The target was interleukin-1 from Sauria, possibly a single domain of it: IMDLPTPFIFTLRDVKQKVVRLQSNNLVAETSNSDPEKLSVVPNRFVQGKQYPIILGVQGGSSCLSCGTSAQPKLQLEVSNKQIMELFEDKEQATRFTFHNIPEGSTHRFESAAYPGWFLCTSQKSSEPIHITNRMGETEITEFYFNRILT

The starting minibinder was: GKFAYPVNLDVPPGMSESELMFKAMLGILKLYEEKGVSKEKTRERFKRLNKMNSDEAAAFIRELKKEQAQ

Every structure and outcome here came from a model's prediction, and none from an experiment.

The first trial was E33D, in the binder's first helix, where Glu33 formed a salt bridge with the target's Arg45. Compared with the parent sequence, meaning the best design so far, the variant showed essentially no change in predicted affinity. The shorter aspartate kept the bridge, which suggested that either acid could reach. The parent stayed.

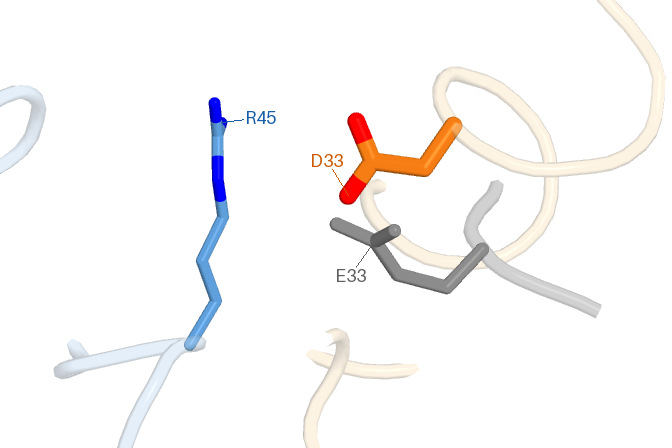
E33D beside target Arg45, with the old side chain gray, the new one orange and the target blue. Only one of the repeated predictions is pictured each time, with dashes for its possible hydrogen bonds; the discussion ignores those that don't recur across predictions.

The second trial was K2H/E33D/N50Y. Binder Lys2 had no steady partner, Glu33 paired with target Arg45, and Asn50, in the second helix, touched target Phe8 and hydrogen-bonded to Pro7 and Arg148. Swapped into the parent sequence, these changes did not appreciably alter predicted binding, and they were dropped. Tyr50 lay against target Thr6 and Phe8 but lost the bond to Pro7, perhaps an even trade.

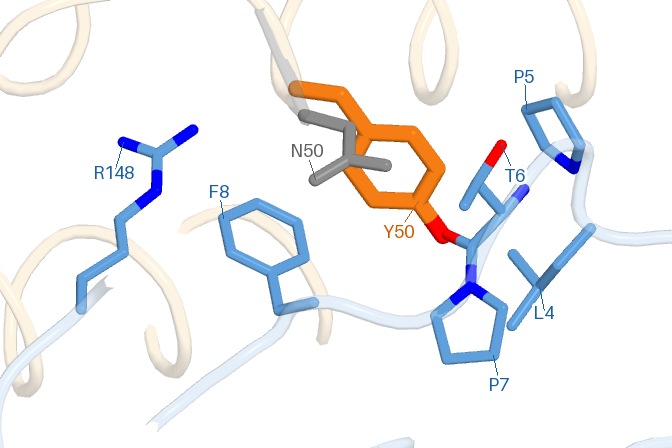
N50Y with target Thr6, Pro7, Phe8 and Arg148.

Next came M25I/L29W/E33Q, all in the first helix. Met25 rested on target Phe8 and Pro43, Leu29 met target Pro43, Arg45 and Phe88, and Glu33 held its salt bridge. This variant's predicted binding was weaker than the parent's. Ile25 kept the same partners, Trp29 exchanged target Pro43 and Arg45 for Met2 and Leu4, and uncharged Gln33 lost the bridge. No single swap could be blamed.

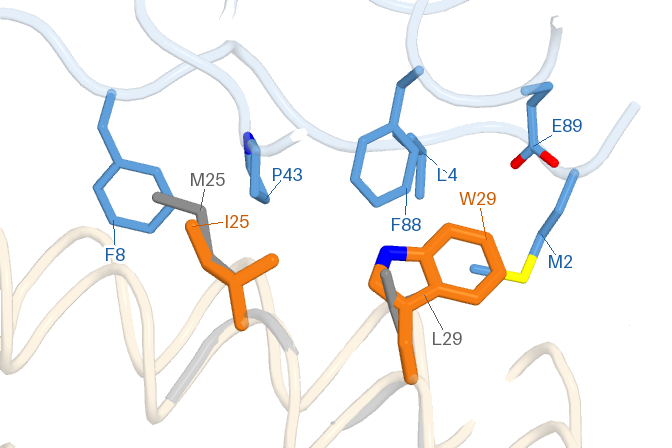
L29W and M25I near target Met2, Leu4, Phe8, Pro43 and Phe88, with the old binder laid onto the new pose.

L49M changed a second-helix leucine that leaned on target Phe8. As I read the prediction, it was a loss for binding. Met49 still touched that ring, so the contacts explained little, though leucine's branched, less flexible shape may have fitted it better.

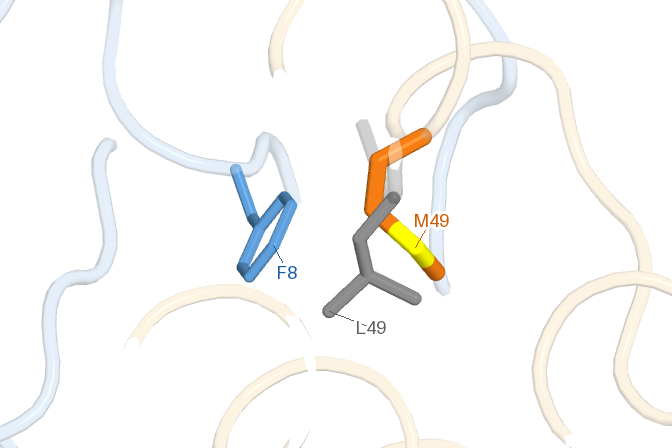
L49M beside target Phe8.

In K23E/L29M/Y32L, Leu29 was replaced along with two first-helix residues that only grazed the target, Lys23 at Tyr52 and Tyr32 at Arg45. The computed verdict on binding was unfavorable. Glu23 hydrogen-bonded to target Tyr52 while binder Glu19 stopped doing so, Met29 lost target Pro43, and Leu32 reached target Met2 as binder Thr42 left it. The new contacts seemed mostly to displace old ones.

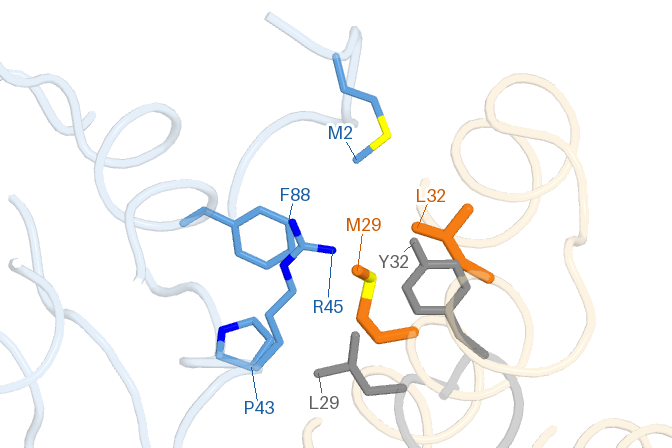
L29M and Y32L with target Met2, Pro43, Arg45 and Phe88.

The sixth trial was A4V/L29Y. Ala4, in the binder's opening loop, shared a backbone hydrogen bond with target Gly49, and Leu29 still sat among target Pro43, Arg45 and Phe88. Relative to the parent sequence, the pair brought a gain in predicted affinity. Tyr29 lay against target Met2, Arg45 and Phe88 and hydrogen-bonded to the arginine. Val4 made little contact, although neighboring Tyr5 gained a backbone bond to target Arg45. A ring with a polar tip plausibly suited this partly greasy, partly charged patch, but neither swap was tested alone. Both were carried forward.

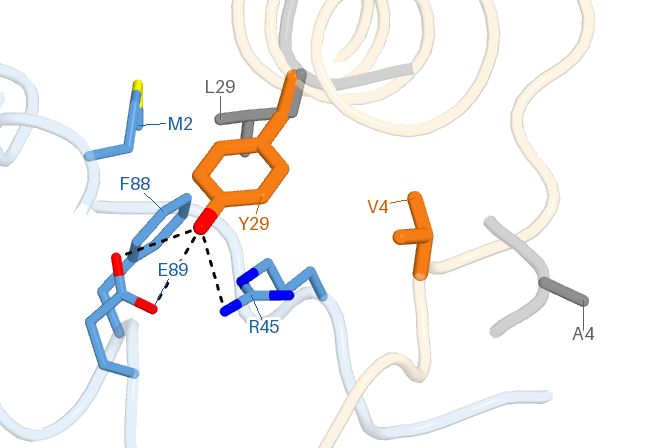
L29Y and A4V near target Met2, Arg45 and Phe88, with the old binder laid onto the new pose.

Then came V4A/F22L/N50H. Val4 brushed target Arg45, and Asn50 bonded to target Thr6 and Arg148. Phe22, in the first helix, covered a broad target patch including Phe10, Val41, Tyr52, Ile54, Asn101 and Phe146. Together, the swaps boosted predicted binding, giving a new parent. Leu22 kept only target Tyr52, Asn101 and Phe146, His50 preserved asparagine's hydrogen bonds while adding contact with target Phe8, and Ala4 skimmed target Gln48. Histidine may have helped by combining a ring with hydrogen bonding, or leucine may have fitted more comfortably.

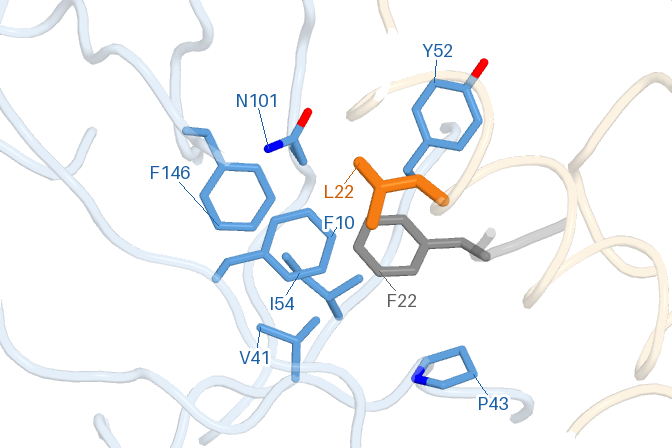
F22L among target Phe10, Tyr52, Ile54, Asn101 and Phe146.

F3E/A4S/K23Y altered the loop and the first helix. Phe3 lay on target Arg45, Ala4 skimmed target Gln48, and Lys23 now hydrogen-bonded to target Gln51 and Tyr52. This variant's modelled binding was far weaker than the parent's. Neither Glu3 nor Ser4 found a lasting partner, and Tyr23 touched target Tyr52 without either hydrogen bond. The binder had probably loosened its hold along that whole target loop.

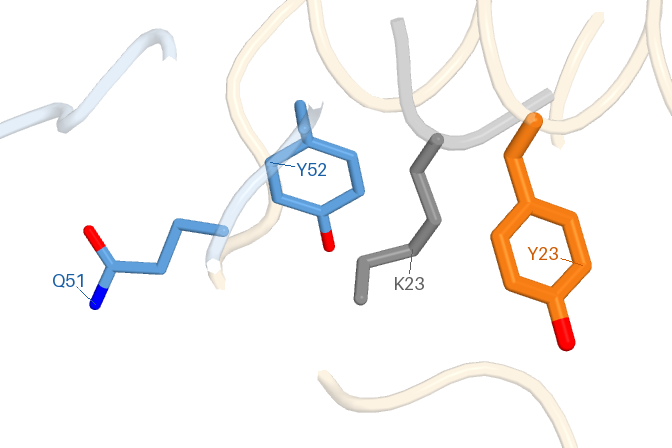
K23Y with target Gln51 and Tyr52.

K23E/L49F replaced the same lysine, along with Leu49, which touched target Phe8 and bonded through its backbone to Arg148. The way I saw it, this was a large predicted loss for binding. Glu23 kept a bond to target Tyr52 but not Gln51, and Phe49 stayed on target Phe8 but released Arg148. Disturbing both helices at once might explain the size of the drop.

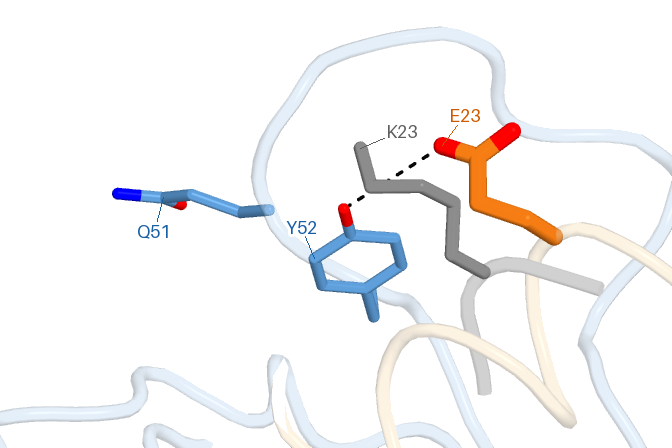
K23E with target Gln51 and Tyr52.

The tenth trial was P6Y/M25I. Pro6, in the binder's loop, lay along target Gln48, Gly49 and Lys50, and Met25 covered target Phe8 and Pro43. The call on predicted binding was roughly neutral, so the parent stayed. Tyr6 touched target Gly49 through Gln51, and Ile25 kept methionine's partners, apparently an adequate hydrophobic substitute. Binder Glu33 lost its salt bridge without an evident net cost.

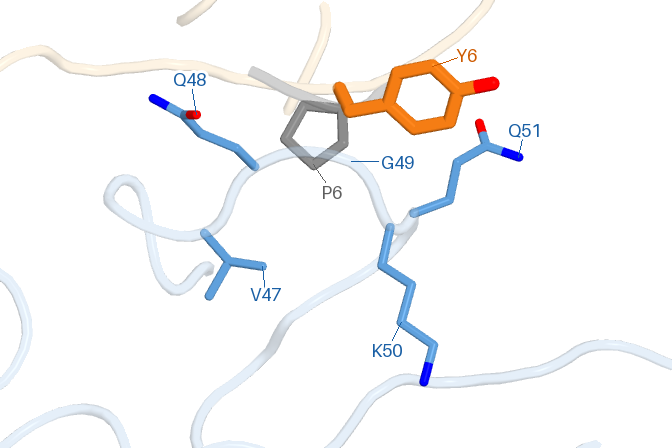
P6Y along target Val47 through Gln51.

P6F/K39R/L49I changed that proline again, plus two second-helix residues: Lys39, which had no stable contact, and Leu49, on target Phe8 and Arg148. Against the parent sequence, this binder showed a loss of predicted affinity. Phe6 met the same residues as the tyrosine had, Arg39 hardly reached target Ile1, and Ile49 lost the backbone bond to target Arg148. I suspected position 49, since every replacement there had accompanied a decline.

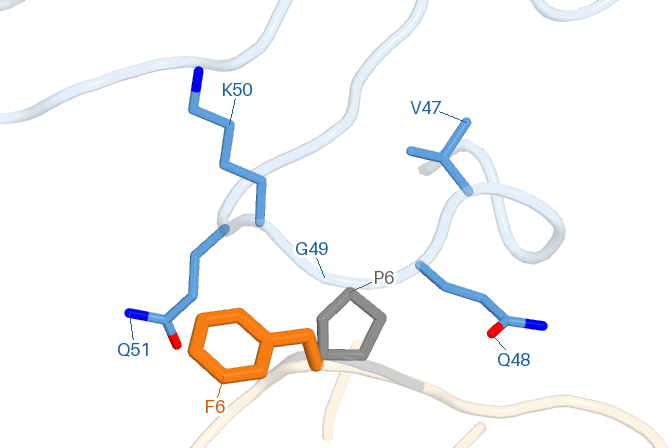
P6F along target Val47 through Gln51.

K39Y/R43N replaced the unengaged Lys39 and its helix neighbor Arg43, which just brushed target Asp3. Introduced into the parent, the swaps impaired predicted binding. Tyr39 found target Met2, while Asn43 made only glancing contacts. Removing two positive charges near the acidic target Asp3 was a possible cause.

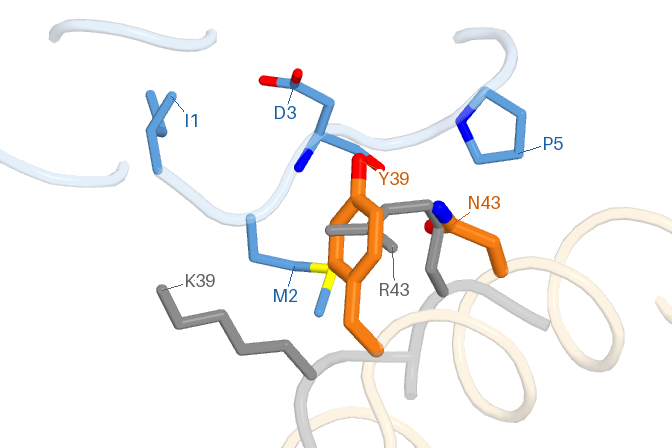
R43N and K39Y with target Ile1, Met2, Asp3 and Pro5.

Y32R changed a first-helix tyrosine that scarcely touched target Arg45. This variant's predicted binding was stronger than the parent's. Arg32 formed a salt bridge with target Asp3, binder Thr42 settled against the same aspartate, and binder Lys39 bonded to the backbone of target Ile1. Here a single swap earned the credit, probably because its long, positive side chain secured the start of the target chain. It was carried forward.

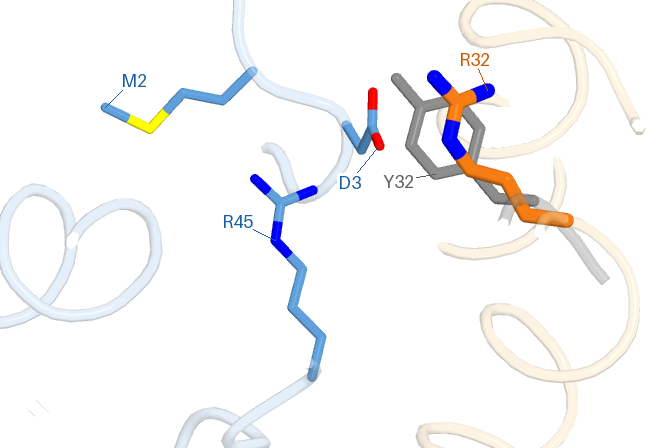
Y32R with target Met2, Asp3 and Arg45.

K39S then removed the lysine that had just bonded to target Ile1. To my eye, it was a non-event for predicted binding, and it was not kept. Ser39 hydrogen-bonded to target Asp3 instead, so one polar contact seemed to stand in for another.

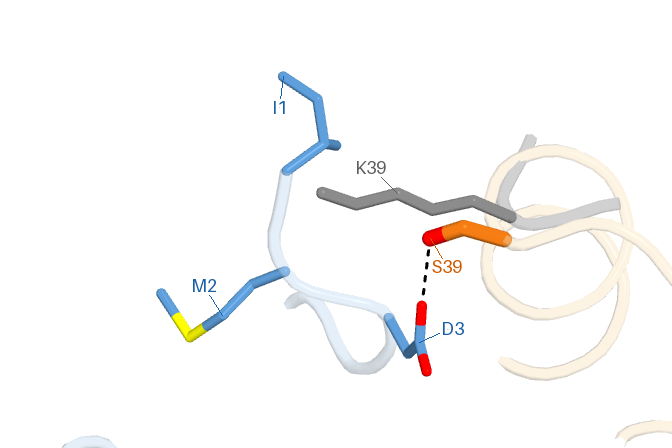
K39S with target Ile1, Met2 and Asp3.

The fifteenth trial was P6Y/S18W/M25L. Pro6 now touched target Lys50, Gln51 and Pro53, and Met25 touched target Phe8, Phe10 and Pro43. Ser18, in the first helix, hydrogen-bonded to the backbone of target Phe146. The computed call on binding was strongly unfavorable. Tyr6 moved to target Gln48, and Leu25 lost target Phe10. Trp18 gave up serine's bond and spread over a target patch including Asn101 and Phe146, both of which binder Leu22 lost. The large ring probably crowded out its neighbor, though the other swaps could have contributed.

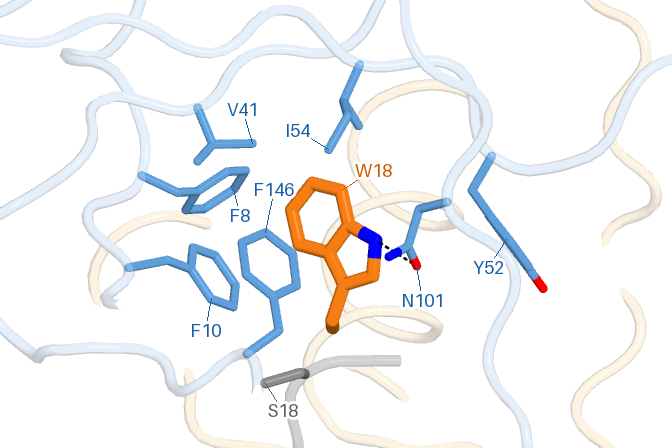
S18W among target Phe10, Val41, Ile54, Asn101 and Phe146.

M21L changed a first-helix methionine lying against target Phe8 and Arg148. Compared with the parent sequence, the binder lost predicted affinity. Leu21 kept both partners, but binder Ser18 lost its bond to target Phe146, and binder Leu22 left target Asn101. The branched side chain may have nudged this stretch of helix out of position.

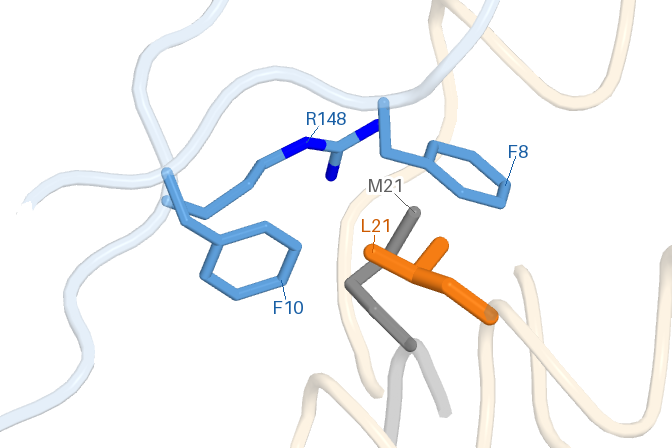
M21L with target Phe8, Phe10 and Arg148.

Y5Q replaced a loop tyrosine in only faint contact with target Arg45. Placed in the parent, it left predicted binding about where it was, and was set aside. Gln5 touched target Gly49, while binder Pro6 and Leu26 lost target Pro53. The tyrosine ring appeared to be dispensable.

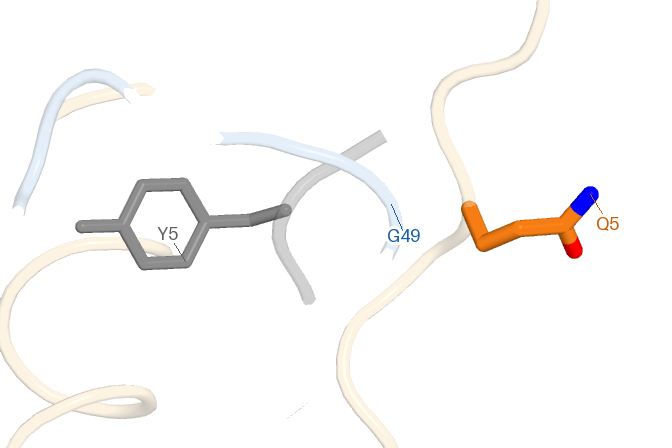
Y5Q near target Gly49, with the old binder laid onto the new pose.

S18F/R32Y/H50A changed three polar residues: Ser18, bonded to target Phe146; Arg32, paired with target Asp3; and His50, bonded to target Thr6 and resting on Phe8. This variant's expected binding was much weaker than the parent's. The binder shifted on the target. Phe18 made broad contact but lacked serine's bond, Tyr32 met target Met2 with no salt bridge, and Ala50 lost target Thr6 and Phe8. Extra hydrophobic contact apparently could not replace those polar anchors.

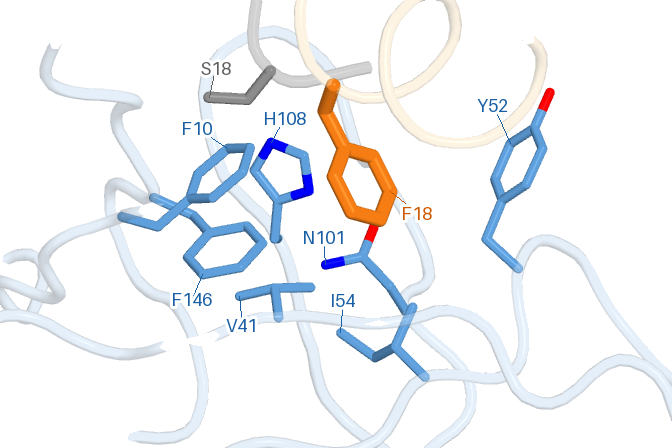
S18F among target Phe10, Tyr52, Asn101, His108 and Phe146.

M21L/K39M replaced Met21, on target Phe8 and Arg148, and Lys39, bonded to target Ile1. As I read the model, this was a loss for binding. Leu21 traded target Phe8 for Phe10, Met39 found no consistent partner, and binder Arg32 lost its bridge to target Asp3. M21L had already done harm alone, so the share due to K39M remained uncertain.

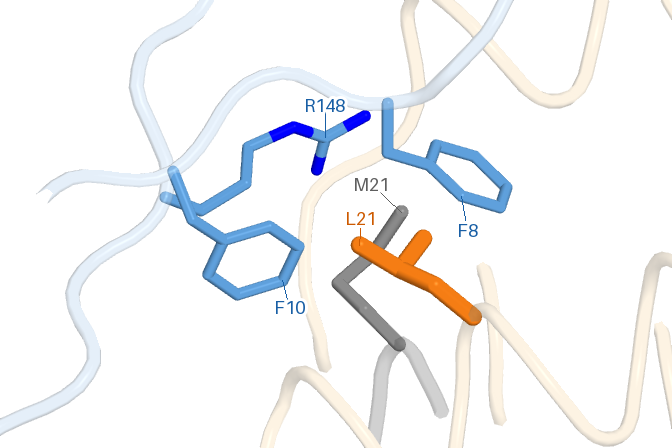
M21L beside target Phe8, Phe10 and Arg148.

The best design overall came from the thirteenth trial. It carried F22L/L29Y/Y32R/N50H, with position 4 back at alanine, and was predicted to bind far better than the start, through a confidently modelled interface. Its sequence was: GKFAYPVNLDVPPGMSESELMLKAMLGIYKLREEKGVSKEKTRERFKRLHKMNSDEAAAFIRELKKEQAQ

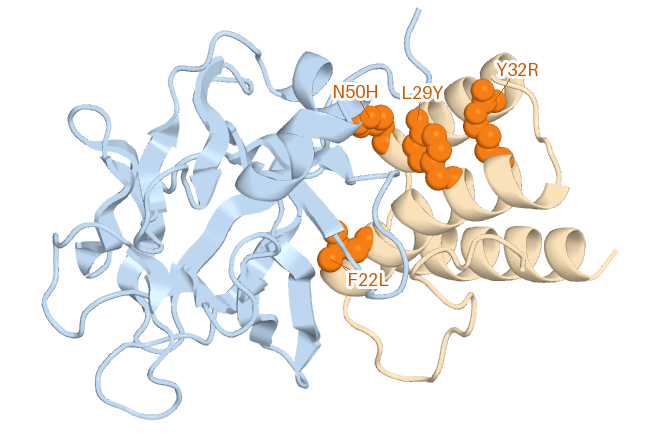
The whole final complex, with the target pale blue, the binder pale orange and side chains that differ from the start as orange spheres.

So what did this target want? The predictions favored a hydrophobic center of moderately sized side chains: binder Met21, Met25 and Leu49 around target Phe8, and binder Leu22 against target Tyr52, Asn101 and Phe146. Shape seemed to matter, since even conservative single swaps at 21 and 49 were costly.

Around that center, they favored well-placed polar groups. The clearest case was a positive side chain at binder position 32, reaching target Asp3. With less certainty, because the swaps came in groups, they favored tyrosine at 29 against target Asp3, Arg45 and Phe88, histidine at 50 against target Thr6 and Phe8, a small hydrogen-bonding serine at 18, lysine at 23 and arginine at 43. Binder Glu17, Glu19, Leu26 and Phe46 also lined the interface but were never varied, while positions 5, 6, 33 and 39 tolerated some change.

The predictions argued against large aromatics at binder position 18, against replacing Met21 or Leu49, and against combinations that stripped several hydrogen bonds or salt bridges at once. A side chain that touched more of the target did not reliably make a better design.